Q: What are the starting molecules, and how do they sit together?

A: The target is a Knr4/Smi1-like domain-containing protein from Planctomycetia: MADIDSLIQQLDQSGKDVFWQGKASQESIEKLESLLGSRLPVSFKTFLAEYGGGGVVEEEVSGIEDDDPTLEHRGTVYGDTLLCREDYSLPENLVVIYLGADDVVWCLDVSQFDGDECPVVAFDVFSKSTKPLAPTFNDFLAEYLTLRISA

The starting design is an 87-residue minibinder: MVKFTPAMMAFKEKMKKKRSPKDSRKIVKYLLYLAYLAEKGRISFDLEELKKRVPSITEEDFEEMKEVVKEYIEIKKAEKKELEEKQ

Backbone model:
């Protein structure tokens, strides 16, 4: 099992330009779930509670800005999800956690919960299909961090 | 999805030179959001709300941001007209 806090410390010390939104309150996370119309996996909620979103600058994982889940700015989970629903016909069972350059869209598939976790998938904005990226958010996040620590 | 015009790129670079990476990112993400809303006919400019998040934003920078968004809207209108004239 990856120790996410340790990997984040390593990324913070890597010399890369790193940004974290800051802790999100339980109230904000619950409001986000209400806004999205679905529950979120425990691993992602834990990440939001501790770090709020972020990562390497220009490659940030979507989060909650200023502890306000209603903000529709780029880089917020709610804003990125709404944008993709409106512009790319993103299915309602997908929640955006990364909206990158060149139409890269990485999502939680909340229709595929196994216990408290659901997988991370890549959504193809052209074909509208998905491809698996990781079995859980923490698996995805560990890989995200590990790759950027070593690169 | 909103793609940067040359004016948006120039504004982004100007903000990056004047501010910390954190503050410039907030300004750029807000600019992208405004452009998105403008395409949907829902634009609303609120300097005081942006100042709460980026206290270093000046009235001059905010007016420049508004002009950049207005230009974006005109470019999108022109592109839409050209597409409608093609079969």
């Amino acid at each position: 099992m990856a120790d996410i806090d340790s990997l984040i410390q390593q990324l913070d010390q890597s010399g890369k330009d790193v940004f974290w939104q800051g802790k999100a309150s339980q109230e904000s996370i619950e409001k986000l779930e209400s806004l999205l119309g679905s529950r979120l996996p425990v691993s992602f909620k834990t990440f939001l509670a501790e770090y709020g979103g972020g990562g390497v600058v220009e490659e940030e994982v979507s989060g909650i800005e200023d502890d306000d889940p209603t903000l529709e700015h780029r880089g917020t989970v709610y804003g990125d999800t709404l944008l993709c629903r409106e512009d790319y016909s993103l299915p309602e069972n997908l929640v955006v956690i990364y909206l990158g350059a060149d139409d890269v869209v990485w999502c939680l598939d909340v229709s595929q919960f196994d216990g408290d976790e659901c997988p991370v998938v890549a959504f193809d904005v052209f074909s509208k299909s998905t491809k698996p990226l990781a079995p859980t958010f923490n698996d995805f996040l560990a890989e995200y961090l590990t790759l950027r620590i070593s690169a | 999805m909103v793609k940067f015009t040359p004016a948006m790129m120039a504004f982004k670079e100007k903000m990056k030179k004047k501010r910390s990476p954190k503050d410039s990112r907030k300004i750029v993400k807000y600019l992208l959001y405004l452009a998105y809303l403008a395409e949907k006919g829902r634009i609303s400019f609120d300097l005081e709300e942006l100042k709460k998040r980026v206290p270093s934003i000046t009235e001059e920078d905010f007016e420049e941001m508004k002009e950049v968004v207005k230009e974006y809207i005109e470019i999108k209108k022109a592109e839409k007209k050209e597409l409608e004239e093609k079969q």

It has no well-defined placement on the target. All structures and effects here are computed predictions, not binding measurements.

Q: What do the binder replacements Tyr33 to Ser in helix 2 and Arg53 to Ile in helix 3 do?

A: They are predicted to impair binding. Neither version docks reliably, so contacts cannot say why.

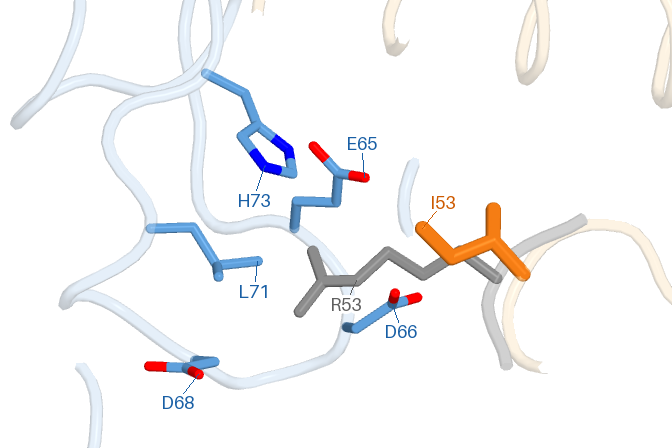
Arg53 to Ile near target Asp66 and Asp68, with the old side chain gray, the new orange and target residues blue. Here and below, any dashes link polar atoms that lie close in one sampled model; some don't hold up in repeat predictions, and the text doesn't count them.

Q: And Arg25 to Gln with Tyr36 to Lys, both in helix 2?

A: Predicted binding is weaker. The placement remains uncertain, leaving the cause open.

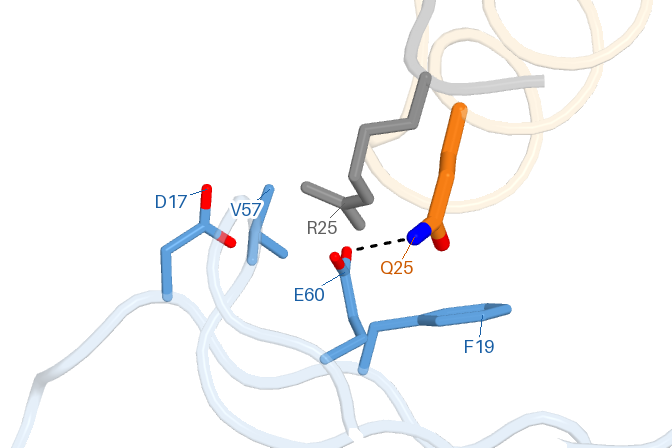
Arg25 to Gln near target Phe19 and Glu60.

Q: What about Lys29 to Tyr and Tyr30 to Phe, in that same helix?

A: The pair is expected to hurt, again with no dependable interface to interpret.

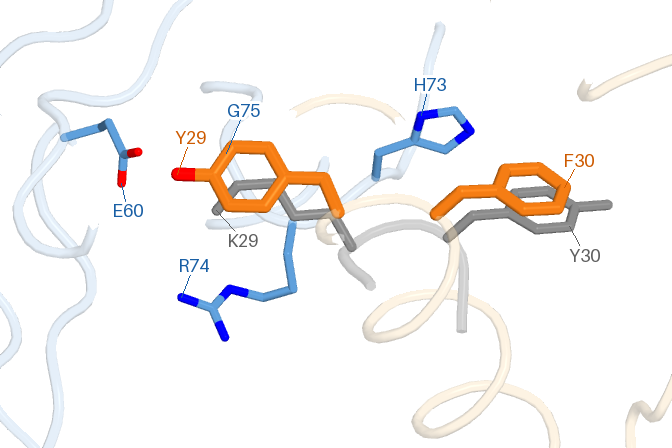
Lys29 to Tyr and Tyr30 to Phe near target Glu60, His73 and Arg74.

Q: Tyr36 to Phe, with Arg42 to Lys in a loop?

A: These conservative replacements are predicted to diminish binding. Docking stays unresolved, so the starting design stands.

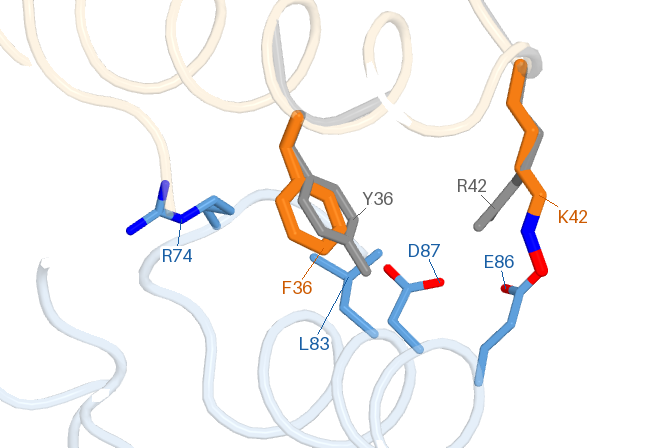
Tyr36 to Phe and Arg42 to Lys near target Glu86 and Asp87, with the old binder overlaid on the new pose.

Q: How about Phe4 to Tyr, in the opening loop, with Tyr36 to Asn?

A: This step is predicted to improve binding, and becomes the working design. A defined pose appears: Tyr4 hydrogen-bonds to target Glu58, while Asn36 rests against target Leu83 and hydrogen-bonds to Asp87. Hydroxyl and amide donors suit these carboxylates, though their contributions cannot be separated.

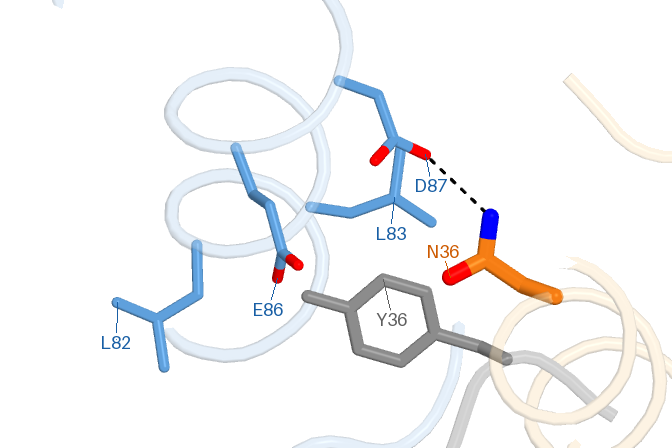
Tyr36 to Asn near target Leu83 and Asp87.

Q: Lys29 to Arg and Lys40 to Arg, along helix 2?

A: Predicted binding is much weaker. In the working design, Lys29 forms a salt bridge with target Glu60, and Lys40 with Glu86 and Asp87. The arginines keep the charge, yet the pose becomes uncertain, so shape may matter at either site.

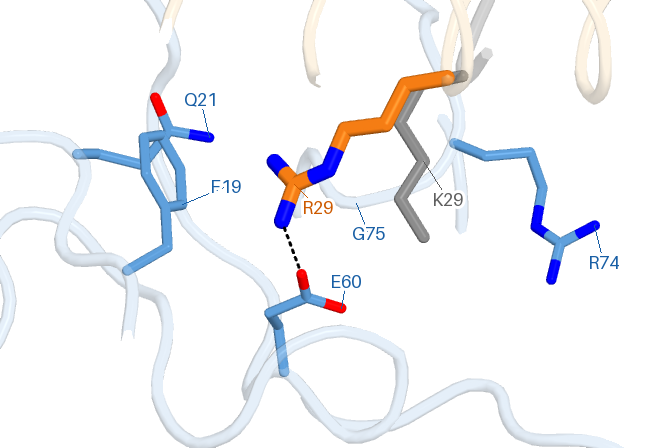
Lys29 to Arg near target Glu60 and Arg74.

Q: Tyr4 to His, with Lys12 to Arg in helix 1?

A: They are predicted to destabilize the complex. Tyr4 and Lys12 both engage target Glu58, the lysine through a salt bridge. The variant has no settled placement, perhaps because the donors' reach changes.

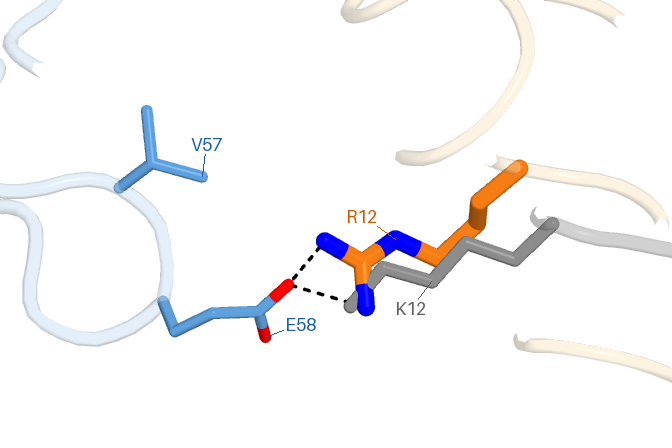
Lys12 to Arg near target Val57 and Glu58.

Q: Tyr33 to Lys with Arg53 to Ala?

A: This is expected to hurt badly. Tyr33 lies against target Glu72 and His73; Arg53 touches Leu71 and pairs with Asp66. With the ring and the arginine's charge removed, reliable docking disappears.

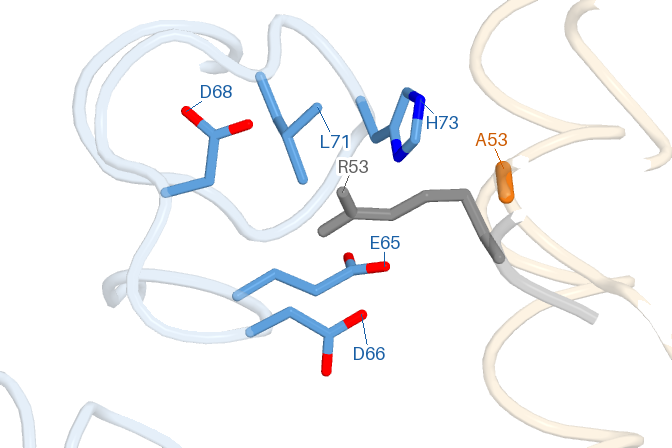
Arg53 to Ala near target Asp66 and Leu71, with the variant overlaid on the earlier pose.

Q: Arg25 to His with Asn36 to Gln?

A: The combination is predicted to diminish binding. His25 keeps contact with target Phe19 but trades arginine's salt bridge to Glu60 for a hydrogen bond. The longer Gln36 still touches target Leu83 but loses the Asp87 hydrogen bond. Either change could be responsible.

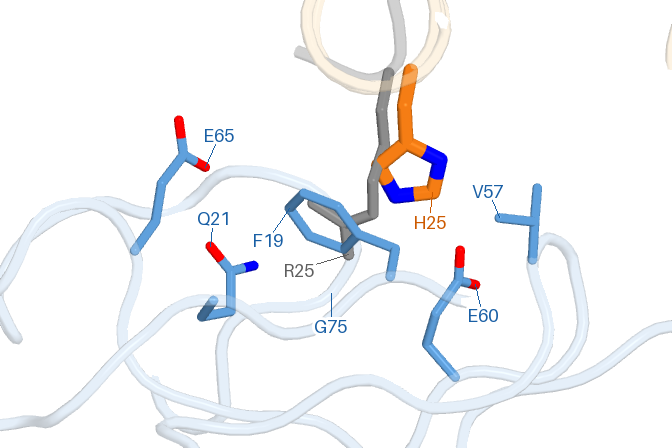
Arg25 to His near target Phe19 and Glu60.

Q: Lys3 to Tyr and Arg42 to Gly, both in loops?

A: They are predicted to impair binding severely, and the pose becomes unclear. Lys3 only grazes target Asp102, whereas Arg42 forms a salt bridge with Glu86, making glycine the likelier culprit.

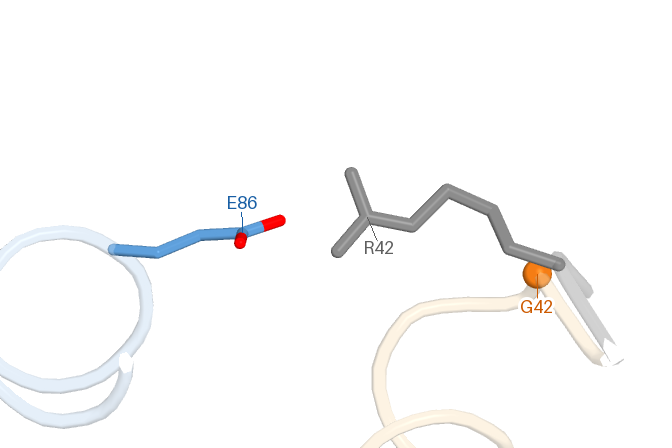
Arg42 to Gly near target Glu86, with the variant overlaid on the earlier pose.

Q: Met1 to Phe, at the chain's tip, with Lys29 to Gln?

A: Predicted binding is essentially unchanged, and the working design stays. Phe1 touches target Tyr88 and Leu99 as methionine does, but loses the backbone hydrogen bond to Tyr88. Gln29 keeps contact with target Arg74 while giving up the Glu60 salt bridge. A new bridge from binder Arg25 to target Glu58 may compensate.

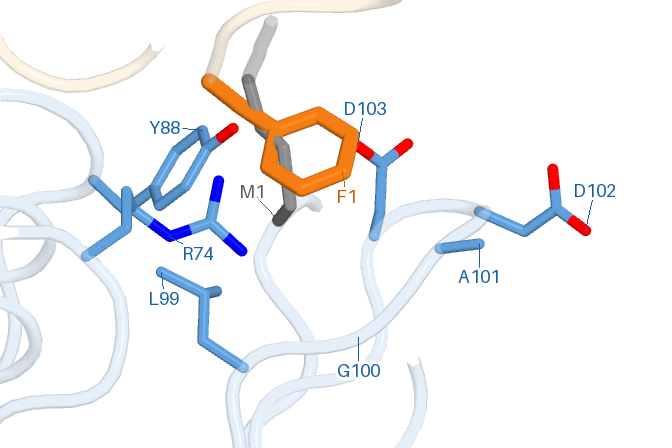
Met1 to Phe near target Tyr88 and Leu99.

Q: Phe11 to Trp in helix 1, with Tyr33 to Gln?

A: They are predicted to destabilize the complex greatly, leaving no clear pose. Phe11 has no lasting target contact, while Tyr33 covers target Glu72 and His73. Losing that ring may be costly, though tryptophan could also disturb the binder's fold.

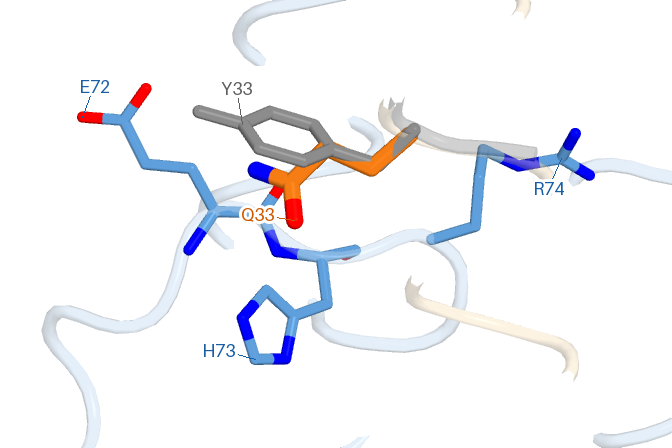
Tyr33 to Gln near target Glu72 and His73, with the variant overlaid on the earlier pose.

Q: Pro21 to Val and Lys29 to Tyr, in helix 2?

A: These are predicted to boost binding, and both join the working design. Val21 touches target Asp17, where proline has no steady partner. Tyr29 gives up the salt bridge but spreads across target Glu58, Glu60, Arg74 and Gly75, hydrogen-bonding to the Glu58 backbone. A broad polar ring plausibly suits this mixed-charge surface.

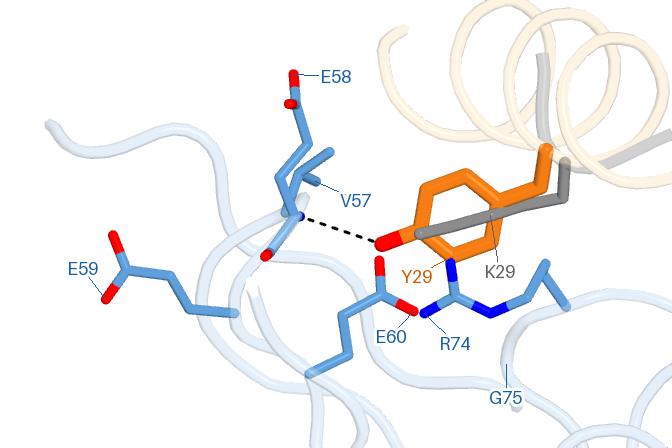
Lys29 to Tyr near target Glu58, Glu60, Arg74 and Gly75.

Q: Met1 to Leu with Tyr30 to Phe?

A: Predicted binding is much stronger, and both are carried forward. Leu1 keeps the backbone hydrogen bond to target Tyr88 and the Leu99 contact, adding hydrophobic contact with Leu83. Phe30 settles against target His73, which tyrosine only brushes, and binder Val21 now meets target Phe19. Tyr29 and Phe30 together hurt the starting design's prediction, so context evidently matters.

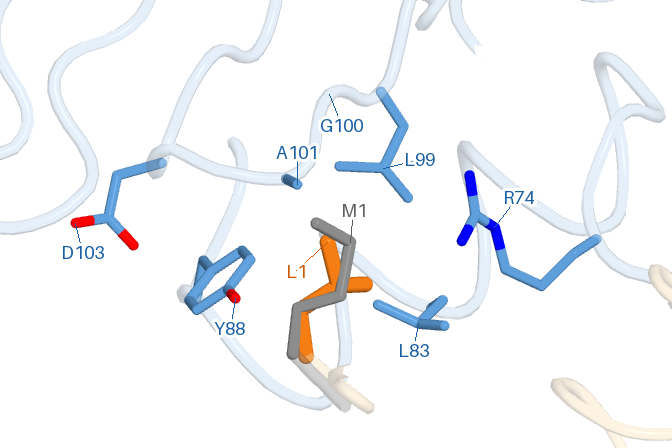
Met1 to Leu near target Leu83, Tyr88 and Leu99.

Q: Lys22 to Arg in helix 2, with Arg53 to Ala?

A: This step is expected to hurt considerably. Arg22 still touches target Phe19 but loses lysine's hydrogen bond to the Gln21 backbone. Ala53 gives up salt bridges to target Asp66 and Asp68, and the Leu71 contact. That acidic loop probably favors a positive partner, although Ala53 is never tested alone.

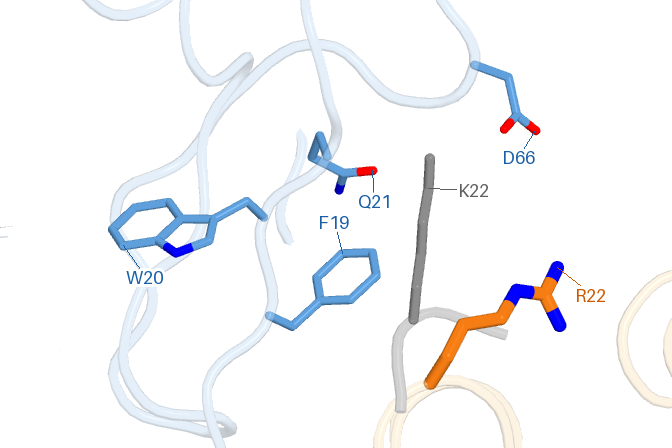
Lys22 to Arg near target Phe19 and Gln21.

Q: Leu32 to Met in helix 2, with Arg42 to Asn?

A: They are predicted to diminish binding sharply. Met32 only skims target Arg74, where leucine fits closely, and the short, neutral Asn42 loses the Glu86 salt bridge. Either loss may loosen the interface.

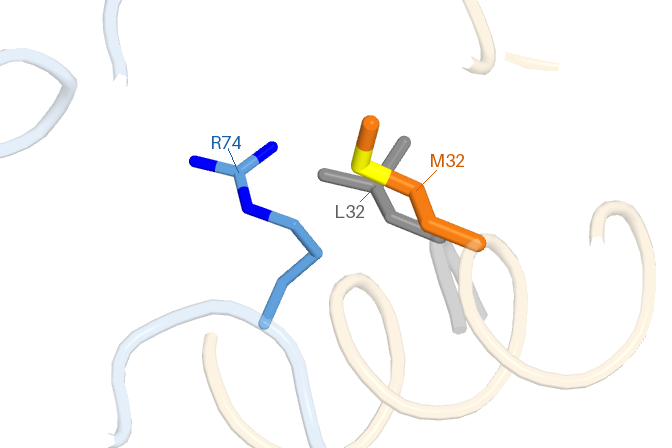
Leu32 to Met near target Arg74.

Q: Tyr4 to Asn with Arg25 to Lys?

A: Predicted binding is far weaker. Asn4 seems too short to reach target Glu58 as tyrosine does. Lys25 preserves the salt bridges to target Glu58 and Glu60 but loses contact with Val57, so retaining that charge is not enough here.

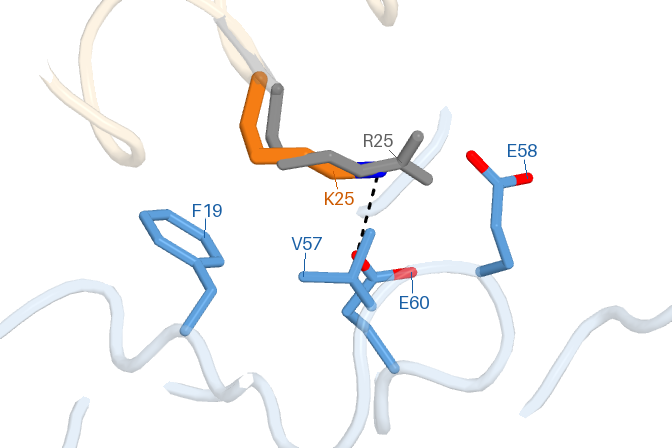
Arg25 to Lys near target Val57, Glu58 and Glu60.

Q: Leu1 to Glu with Phe30 to Tyr?

A: They are predicted to impair binding greatly, and the binder sits differently. Glu1 leaves target Leu83 and Leu99 and lies near Asp102, where like charges may repel. Tyr30 touches target Arg74 instead of His73.

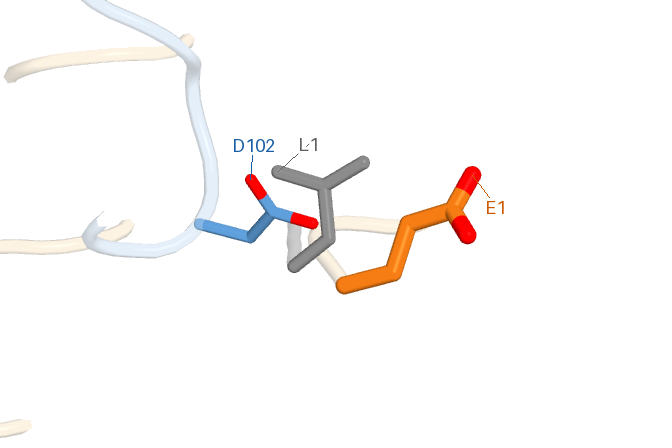
Leu1 to Glu near target Asp102, with the old binder overlaid on the new pose.

Q: Which design comes out best?

A: The one that adds Leu1, Tyr4, Val21, Tyr29, Phe30 and Asn36 to the start: LVKYTPAMMAFKEKMKKKRSVKDSRKIVYFLLYLANLAEKGRISFDLEELKKRVPSITEEDFEEMKEVVKEYIEIKKAEKKELEEKQ

Its modelled interface is well defined, and predicted binding is far stronger than at the outset.

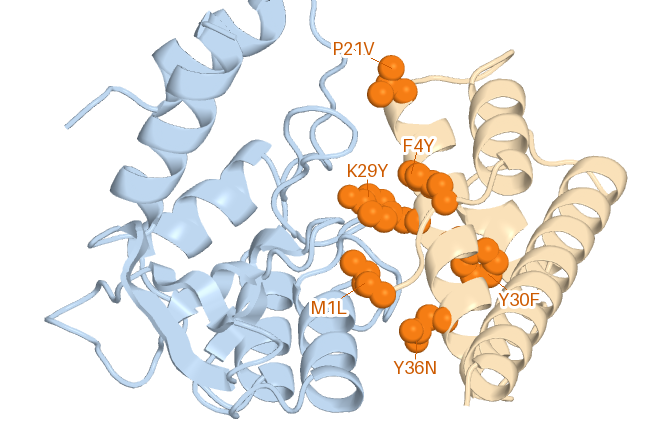
The final complex, with the target pale blue, the binder pale orange and changed side chains as orange spheres.

Q: What does this target want from a binder?

A: The predictions favor positive side chains facing its acidic surface: binder Lys12 at target Glu58, Arg25 at Glu58 and Glu60, Lys26 and Arg53 around Asp66, and Lys40 and Arg42 around Glu86. Binder Tyr4, Lys22 and Asn36 supply hydrogen bonds to target Glu58, Gln21 and Asp87, respectively.

They also favor close packing, with binder Tyr29, Phe30, Leu32 and Tyr33 covering the target loop from Glu72 to Gly75. Hydrophobic binder Leu1 meets target Leu83 and Leu99, and Val21 meets Phe19.

They disfavor an acid at binder position 1, shortening Tyr4, and removing the ring at 33 or the charge at 42 or 53. Even lysine and arginine should not be assumed interchangeable. Because every replacement comes paired with another, each single-position preference remains an inference.